# Refining a minibinder against a Chloroflexota Hpt domain

Target, an Hpt domain-containing protein from a Chloroflexota bacterium: MTDPIDAAVFAALVEMTGGEIDFVDELVDTYLEDGRNQLDAMRAAVAAEDDRSLGRAAHSLKSGSLNVGAMGLGELCRALEEAARSGSVPDASERVAAIDAGFDGARRELLAEREHRAPR

Starting minibinder, 65 residues: MSREERRFRRILEFFLKIFKEIEPFFTEEELEEFRKELEKIDKGDPSELISLFKKIYEKAKEKRR

Folding the sequences together gives this model.
């Protein structure tokens, strides 16, 4: 089992901002808000049997996940995107449920990292 | 302007400030390529914007070596 967030990838994101922690928090909040929206879109796309919309939502969450270091979640999204592009998404609901669980794990770890940084 | 557009612009403005510090490491041709990539990014998709600047930053680090 891998960690929900790859520490080295997340540290690289922090380094890129010059260590500007308030901006890192903004990037994380952006990812979490967008990710919730993409999951809602995935569920709607599955219900509508709309593979094109499903692939677009998977692509977007994949990109956001890779930015913050949610690499396992990113892989699940990549696989869903590929299946949608091929026109056949077996077990679409189960795949989205796994992505939802992975996103919740990433969310918890990202927020825990923020709380751990409290000034002391 | 939508909330998503405002967030995108704020993120872009921050990255442009960082970009000025690494700009000298790139050729004019490379800078033009980055500008073209930036122009293709949907203003409602901050993940692509972040991904682009991560790529640019990594290339700048390689050039410092």
């Amino acid at each position: 089992m891998t960690d929900p967030i790859d520490a080295a990838v997340f540290a690289a994101l922090v380094e890129m901002t010059g260590g500007e922690i308030d901006f890192v928090d903004e990037l994380v909040d952006t990812y979490l808000e967008d990710g919730r929206n993409q999951l809602d879109a995935m569920r709607a796309a599955v219900a509508a049997e709309d593979d094109r919309s499903l692939g677009r939502a998977a692509h977007s969450l994949k990109s956001g996940s890779l930015n913050v270091g949610a690499m396992g979640l990113g892989e699940l999204c990549r696989a869903l995107e590929e299946a949608a592009r091929s026109g056949s998404v077996p077990d679409a609901s189960e795949r989205v449920a796994a992505i939802d669980a992975g996103f919740d794990g990433a969310r918890r770890e990202l927020l825990a990292e923020r709380e751990h940084r409290a000034p002391r | 302007m939508s909330r998503e557009e405002r967030r995108f612009r704020r993120i872009l403005e921050f990255f442009l400030k960082i970009f000025k510090e690494i700009e000298p490491f790139f050729t004019e041709e490379e800078l033009e390529e980055f500008r073209k990539e930036l122009e293709k990014i949907d203003k409602g998709d901050p993940s692509e914007l972040i991904s682009l600047f991560k790529k640019i930053y990594e290339k700048a680090k390689e050039k410092r070596r």

The site is mostly helical. The target's Leu13, Met16, Phe23 and Leu27 form a hydrophobic patch, accompanied by acidic residues (Glu15, Glu20, Glu26, Glu33, Asp34) and a largely polar stretch from His59 to Asn67. The binder meets this surface with helices 1 and 3. All structures and binding effects here are computed, and would need experiments to confirm them.

Each design is made from, and compared with, the best so far, called the baseline.

## 1. P46V and S47Q

The predicted effect of P46V with S47Q, both in helix 3, is positive. Val46 rests against the target's Thr30, as proline did. Gln47 keeps serine's contacts with the target's Ser63 and Asn67, reaches Gly64, and adds hydrogen bonds to Asp34 and Asn67. The binder's Lys54 also gains a hydrogen bond to the backbone of target Leu66. Glutamine's longer reach plausibly helps, though neither substitution is tested alone. Both enter the baseline.

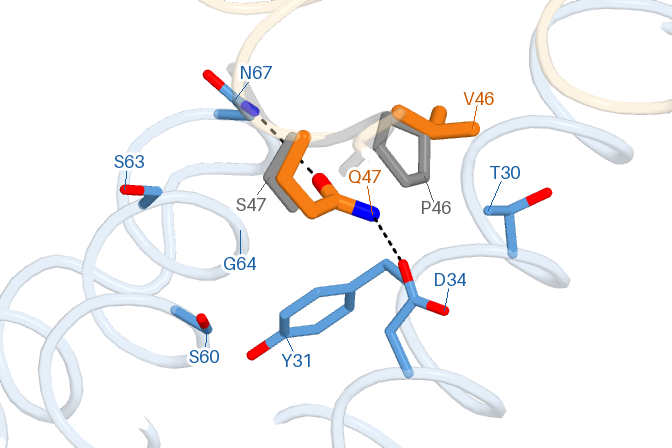
P46V and S47Q near target Thr30, Asp34, Ser63 and Asn67, with old side chains gray, new ones orange and target residues blue. Only one of the repeated predictions is pictured each time, with dashes for its possible hydrogen bonds; the discussion ignores those that don't recur across predictions.

## 2. F15I

With F15I in helix 1, the design is predicted to bind worse. Phe15 lies against the target's Met16 and Phe23, whereas isoleucine finds no lasting contact. The binder's Phe53 picks up target Met16, and its Ser51 loses a hydrogen bond to target Asn67. A shorter, beta-branched side chain seems unable to reach the hydrophobic patch from here. Phe15 stays.

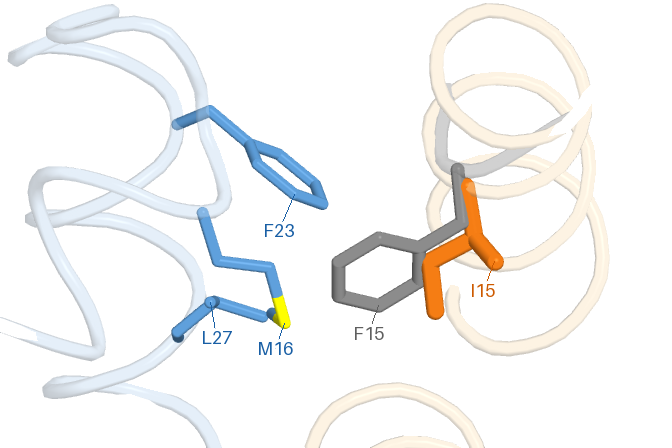
F15I beside the target's Met16, Phe23 and Leu27.

## 3. I11W and V46Y

Combining I11W and V46Y gives a design that underperforms badly in silico. Trp11 retains isoleucine's contacts with the target's Phe23 and Leu27 and spreads onto Glu26 and Thr30, while Tyr46 stays on Thr30. However, the binder's Arg3, Arg7 and Gln47 lose interactions with target Glu33, Thr30 and Ser63, respectively. The large rings may crowd their neighbors out of place. Neither is kept.

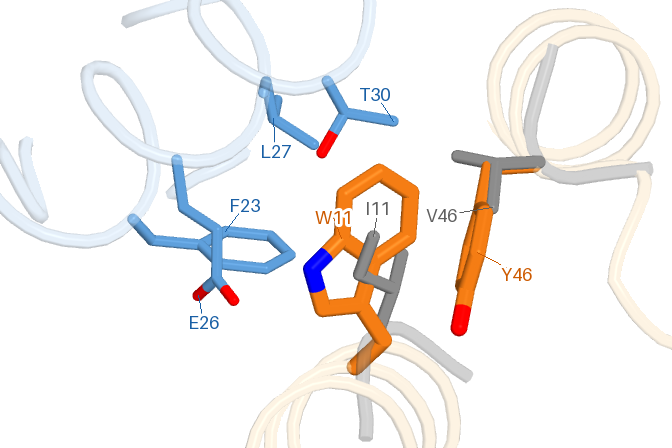
I11W and V46Y with the target's Phe23, Glu26, Leu27 and Thr30.

## 4. F14H

F14H, in helix 1, is predicted to bind better. Phenylalanine touches the target's Thr17, Glu20 and Phe23. Histidine gives up Thr17, stays against Phe23 and forms a hydrogen bond to Glu20, while the binder's Ile11 gains contact with target Glu26. A polar ring probably suits this boundary between hydrophobic and acidic surface. His14 joins the baseline.

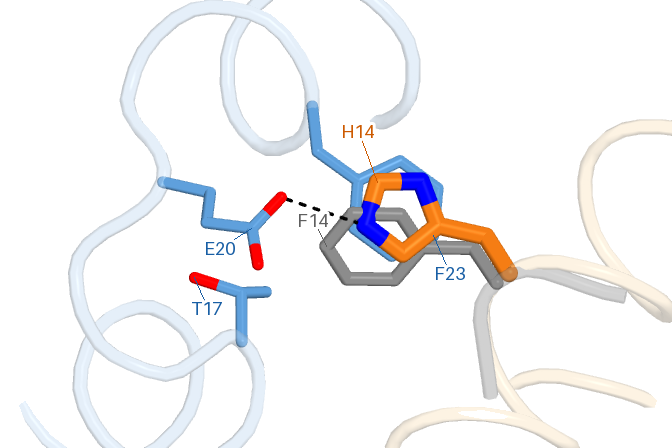
F14H among the target's Thr17, Glu20 and Phe23.

## 5. E48Y and F53E

By the model, E48Y with F53E makes the design far less likely to bind. In the baseline, Glu48 of helix 3 hydrogen-bonds to the target's His59 and Ser63; tyrosine holds neither. Glu53 puts a charge against target Met16, which Phe53 only grazed. Hydrogen bonds from the binder's Ser51 to target Asn67 and from Lys54 to target Leu66 also disappear. Lost bonds and a carboxylate in greasy surroundings could both contribute, and the pair is dropped.

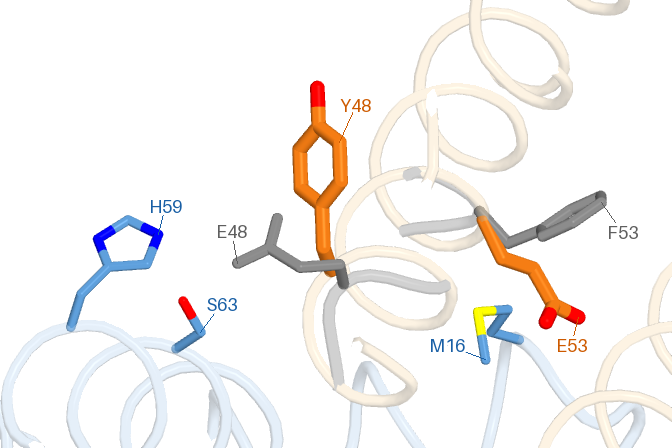
E48Y and F53E with the target's Met16, His59 and Ser63.

## 6. K61N

K61N, late in helix 3, leaves predicted binding essentially unchanged. Lysine's salt bridge to the target's Glu15 goes, and asparagine puts nothing in its place. That bridge appears to be worth little, as is common where water competes for the charges. The baseline keeps Lys61.

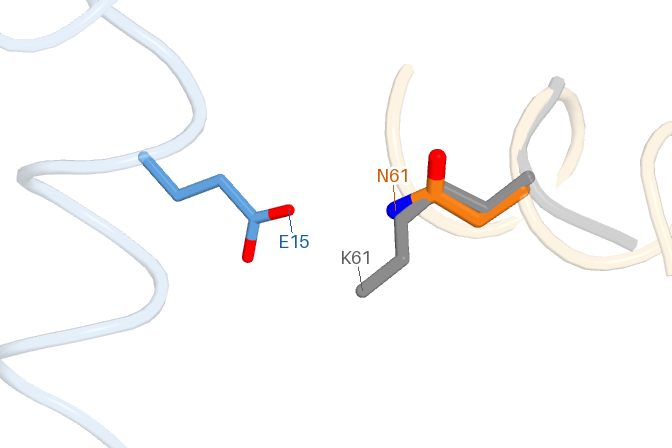
K61N and the target's Glu15.

## 7. F15L and Q47V

The predicted effect of F15L with Q47V is neutral. Leu15 holds the target's Phe23 but releases Met16. Val47 sits against target Asp34, Ser63 and Gly64 and retains the backbone hydrogen bond to Asn67, but lacks glutamine's side-chain bonds and its contact with Tyr31. The binder's Lys54 loses its bond to target Leu66. Either both substitutions are tolerated or their effects cancel. The baseline stands.

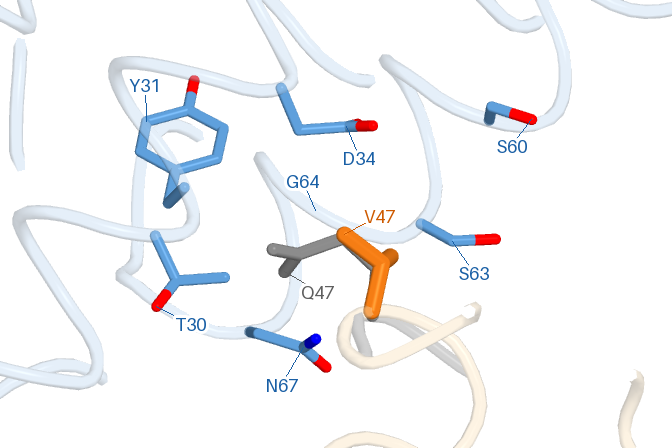
Q47V near the target's Tyr31, Asp34, Ser63, Gly64 and Asn67.

## 8. V46S and F53M

Together, V46S and F53M perform on a par with the baseline in silico. Ser46 only skims the target's Thr30 and Asp34. Met53 settles against target Met16 and Phe23, but the binder's Phe15 loses those same partners, and Ile11 loses target Glu26. Hydrophobic contact seems to be redistributed without a net gain. Neither substitution is carried forward.

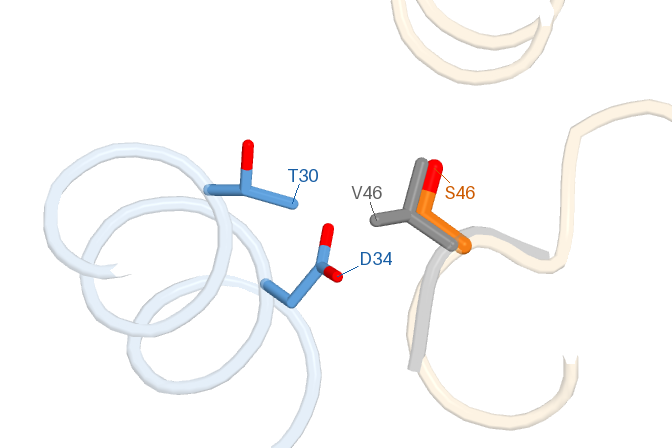
V46S beside the target's Thr30 and Asp34.

## 9. R10K and K61I

A design carrying R10K and K61I is predicted to bind about as well as the baseline. In helix 1, Lys10 preserves arginine's salt bridge with the target's Glu26 and lies against that residue, while the binder's Ile11 loses touch with it. Ile61 gives up the bridge to target Glu15. Either positive side chain appears adequate at position 10, and the baseline is unchanged.

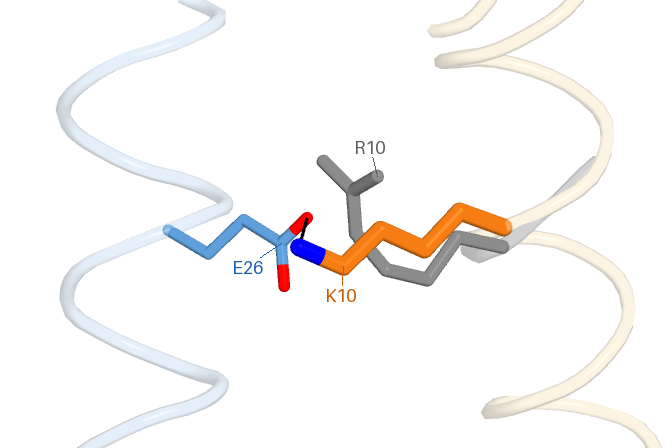
R10K and the target's Glu26.

## 10. I18W and K61R

For I18W with K61R, the predicted effect is strongly negative. Ile18 in helix 1 touches the target's Thr17; tryptophan meets Met16 instead. Arg61 fails to hold target Glu15, and the binder's Ile11 loses target Glu26. Since losing the Glu15 bridge was harmless earlier, the bulky tryptophan is the likelier cause, although it is not tested alone. Both are discarded.

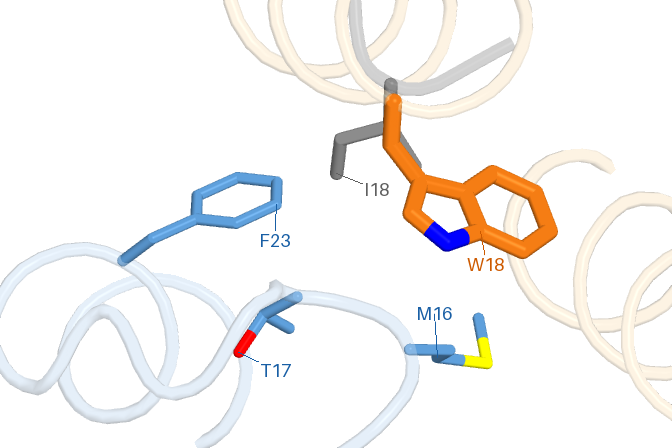
I18W near the target's Met16, Thr17 and Phe23.

## 11. S51M and K61R

S51M with K61R is about as likely to bind as the baseline, by the model. Met51 in helix 3 trades serine's hydrogen bond to the target's Asn67 for contact with Ser63, and Arg61 just brushes target Glu15. Neither is adopted, but the apparent tolerance of Arg61 strengthens the case against Trp18 in design 10.

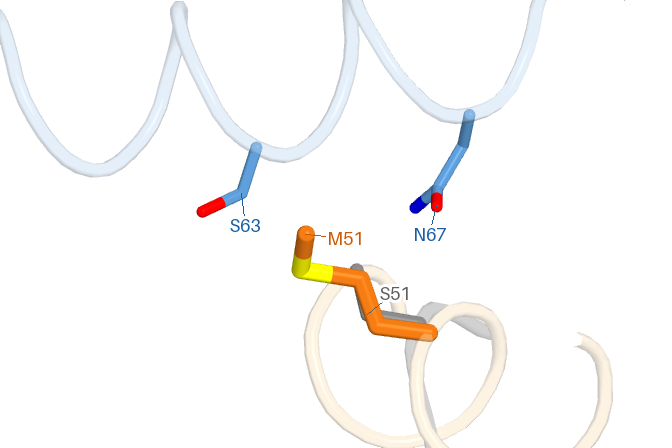
S51M with the target's Ser63 and Asn67.

## 12. R3E and F15H

With R3E and F15H, both in helix 1, the design is predicted to bind much worse. Glu3 loses arginine's salt bridge to the target's Glu33. His15 still touches target Met16 and Phe23, but the binder's Ile11, His14 and Ser51 lose interactions with target Glu26, Glu20 and Asn67, respectively. Charge reversal near an acidic surface and a polar ring on the hydrophobic patch are both plausible costs. The pair is rejected.

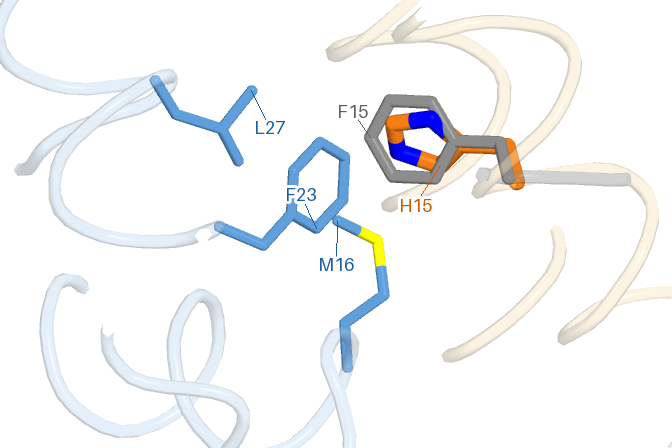
F15H beside the target's Met16, Phe23 and Leu27.

## 13. K54R

K54R in helix 3 makes no appreciable difference in silico. Lysine lies along the target's Leu13, Met16 and Asn67 and hydrogen-bonds to the backbone of Leu66 and Asn67. Arginine keeps the Met16 and Asn67 interactions, drops Leu13, and bonds to the backbone of Val9 instead of Leu66. One long, positive side chain seems to stand in for the other. Lys54 remains.

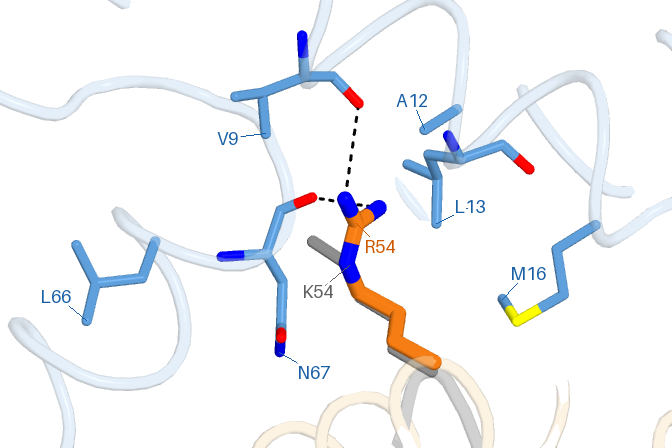
K54R among the target's Val9, Leu13, Met16, Leu66 and Asn67.

## 14. R7Y

The helix 1 substitution R7Y underperforms in silico. Tyrosine keeps arginine's contact with the target's Thr30 and even adds a hydrogen bond to it, but cannot replace the salt bridge to Glu33. Positive charge apparently matters more here than the added bond, and Arg7 stays.

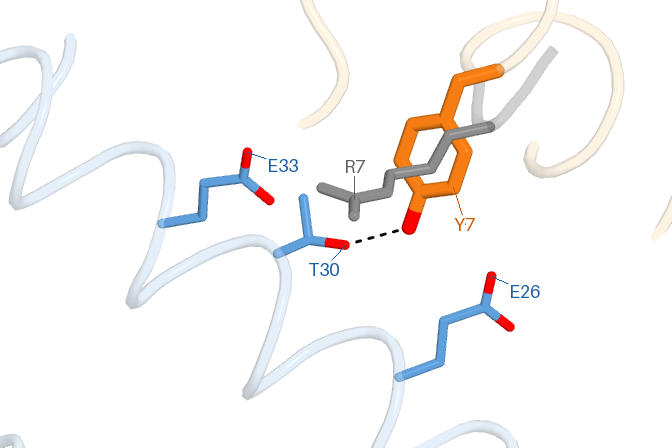
R7Y near the target's Glu26, Thr30 and Glu33.

## 15. I18A and I50L

Pairing I18A with I50L has a large negative predicted effect. Ala18 loses the target's Thr17 and scarcely reaches Met16, while Leu50 in helix 3 touches target Leu27 and Asn67 just as isoleucine does. The binder's His14 loses its bond to target Glu20, and Ile11 its contact with Glu26. Shrinking residue 18 may leave helix 1 poorly supported, though leucine's different shape could also matter. Neither is kept.

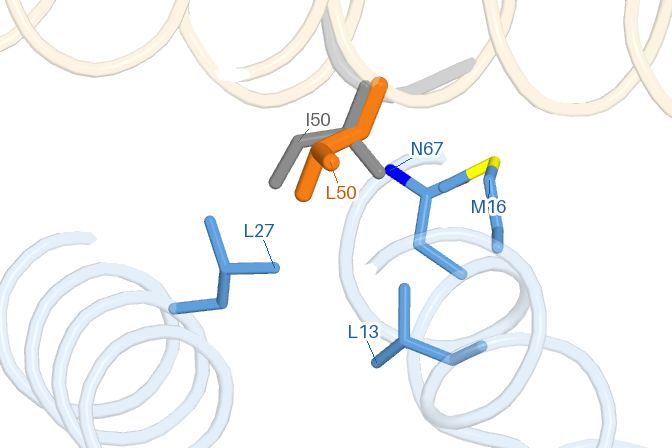
I50L with the target's Leu13, Met16, Leu27 and Asn67.

## 16. F15L and I50T

F15L combined with I50T outperforms the baseline in silico. Leu15 keeps the target's Phe23 but not Met16, and Thr50 keeps target Asn67 but not Leu27. The binder also loses side-chain hydrogen bonds from Gln47 and Ser51 to target Asn67, and from Lys54 to target Leu66. These contacts do not explain the gain. A small polar residue may suit the neighborhood of Asn67, but neither substitution can be credited separately. Both enter the baseline.

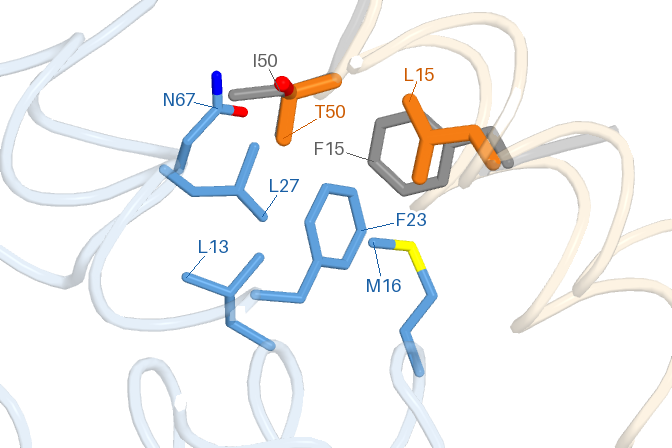
F15L and I50T near the target's Met16, Phe23, Leu27 and Asn67.

## 17. R7K and K54L

Predicted binding holds level with R7K and K54L. Lys7 retains the contact with target Thr30 and the salt bridge to Glu33, though not the bridge that Arg7 now makes to Asp34. Leu54 covers the target's Leu13, Met16 and Asn67 without lysine's hydrogen bond to the Asn67 backbone. This suggests that position 54 works largely through its hydrocarbon portion. The baseline stands.

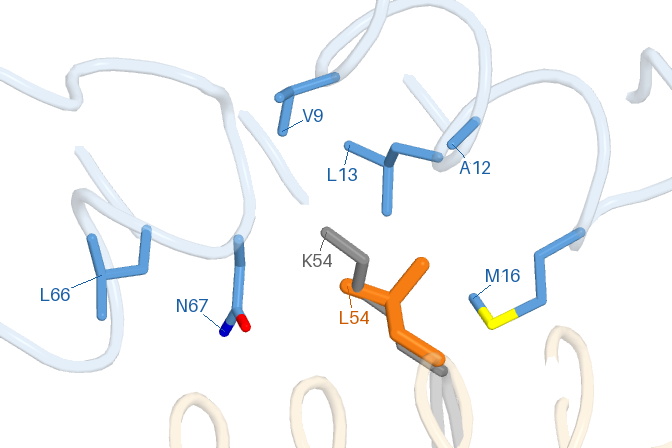
K54L among the target's Leu13, Met16 and Asn67.

## 18. E4N

E4N, early in helix 1, has a neutral predicted effect. Glu4 sits near the target's similarly charged Glu33, while asparagine makes no persistent contact. Any repulsion relieved is probably weak, perhaps because water screens it. Glu4 is retained.

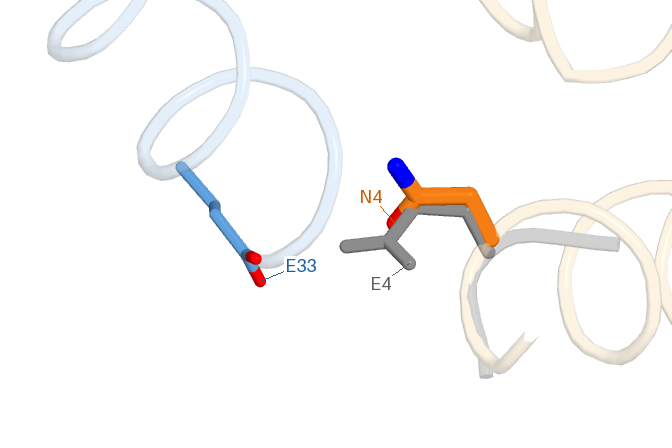
E4N and the target's Glu33.

## The resulting design

Design 16 is the best overall. It carries F14H, F15L, P46V, S47Q and I50T, has a confidently modelled interface, and is predicted to bind far better than the starting minibinder.

Final sequence: MSREERRFRRILEHLLKIFKEIEPFFTEEELEEFRKELEKIDKGDVQELTSLFKKIYEKAKEKRR

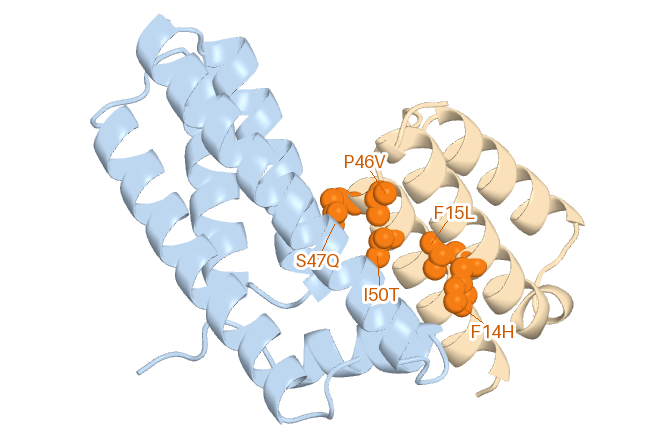
The final complex, with the target pale blue, the binder pale orange and side chains that differ from the start as orange spheres.

## What this target wants from a binder

The predictions favor moderately sized hydrophobic residues at binder positions 11, 15 and 18, gathered around the target's Phe23. Isoleucine serves at 11 and 18, and leucine or phenylalanine at 15. Beside them, histidine is preferred to phenylalanine at 14, where it can bond to target Glu20. Positive residues at 3, 7 and 10 complement the target's Glu26, Glu33 and Asp34, with the clearest evidence at 7.

On helix 3, the favored arrangement has Val46 against target Thr30, Gln47 and Thr50 around target Asn67, and Glu48 bonded to target His59 and Ser63. Position 54 accepts lysine, arginine or leucine, all offering hydrocarbon to target Met16, which the unvaried Tyr57 also touches. Binder positions 4, 51 and 61 appear permissive.

The predictions disfavor isoleucine at 15 and tyrosine at 7. On the less direct evidence of paired substitutions, they also argue against bulky rings at 11, 18 and 46, alanine at 18, histidine at 15, acids at 3 and 53, and tyrosine in place of Glu48. Matching size and polarity to the local surface appears to matter more than adding contacts.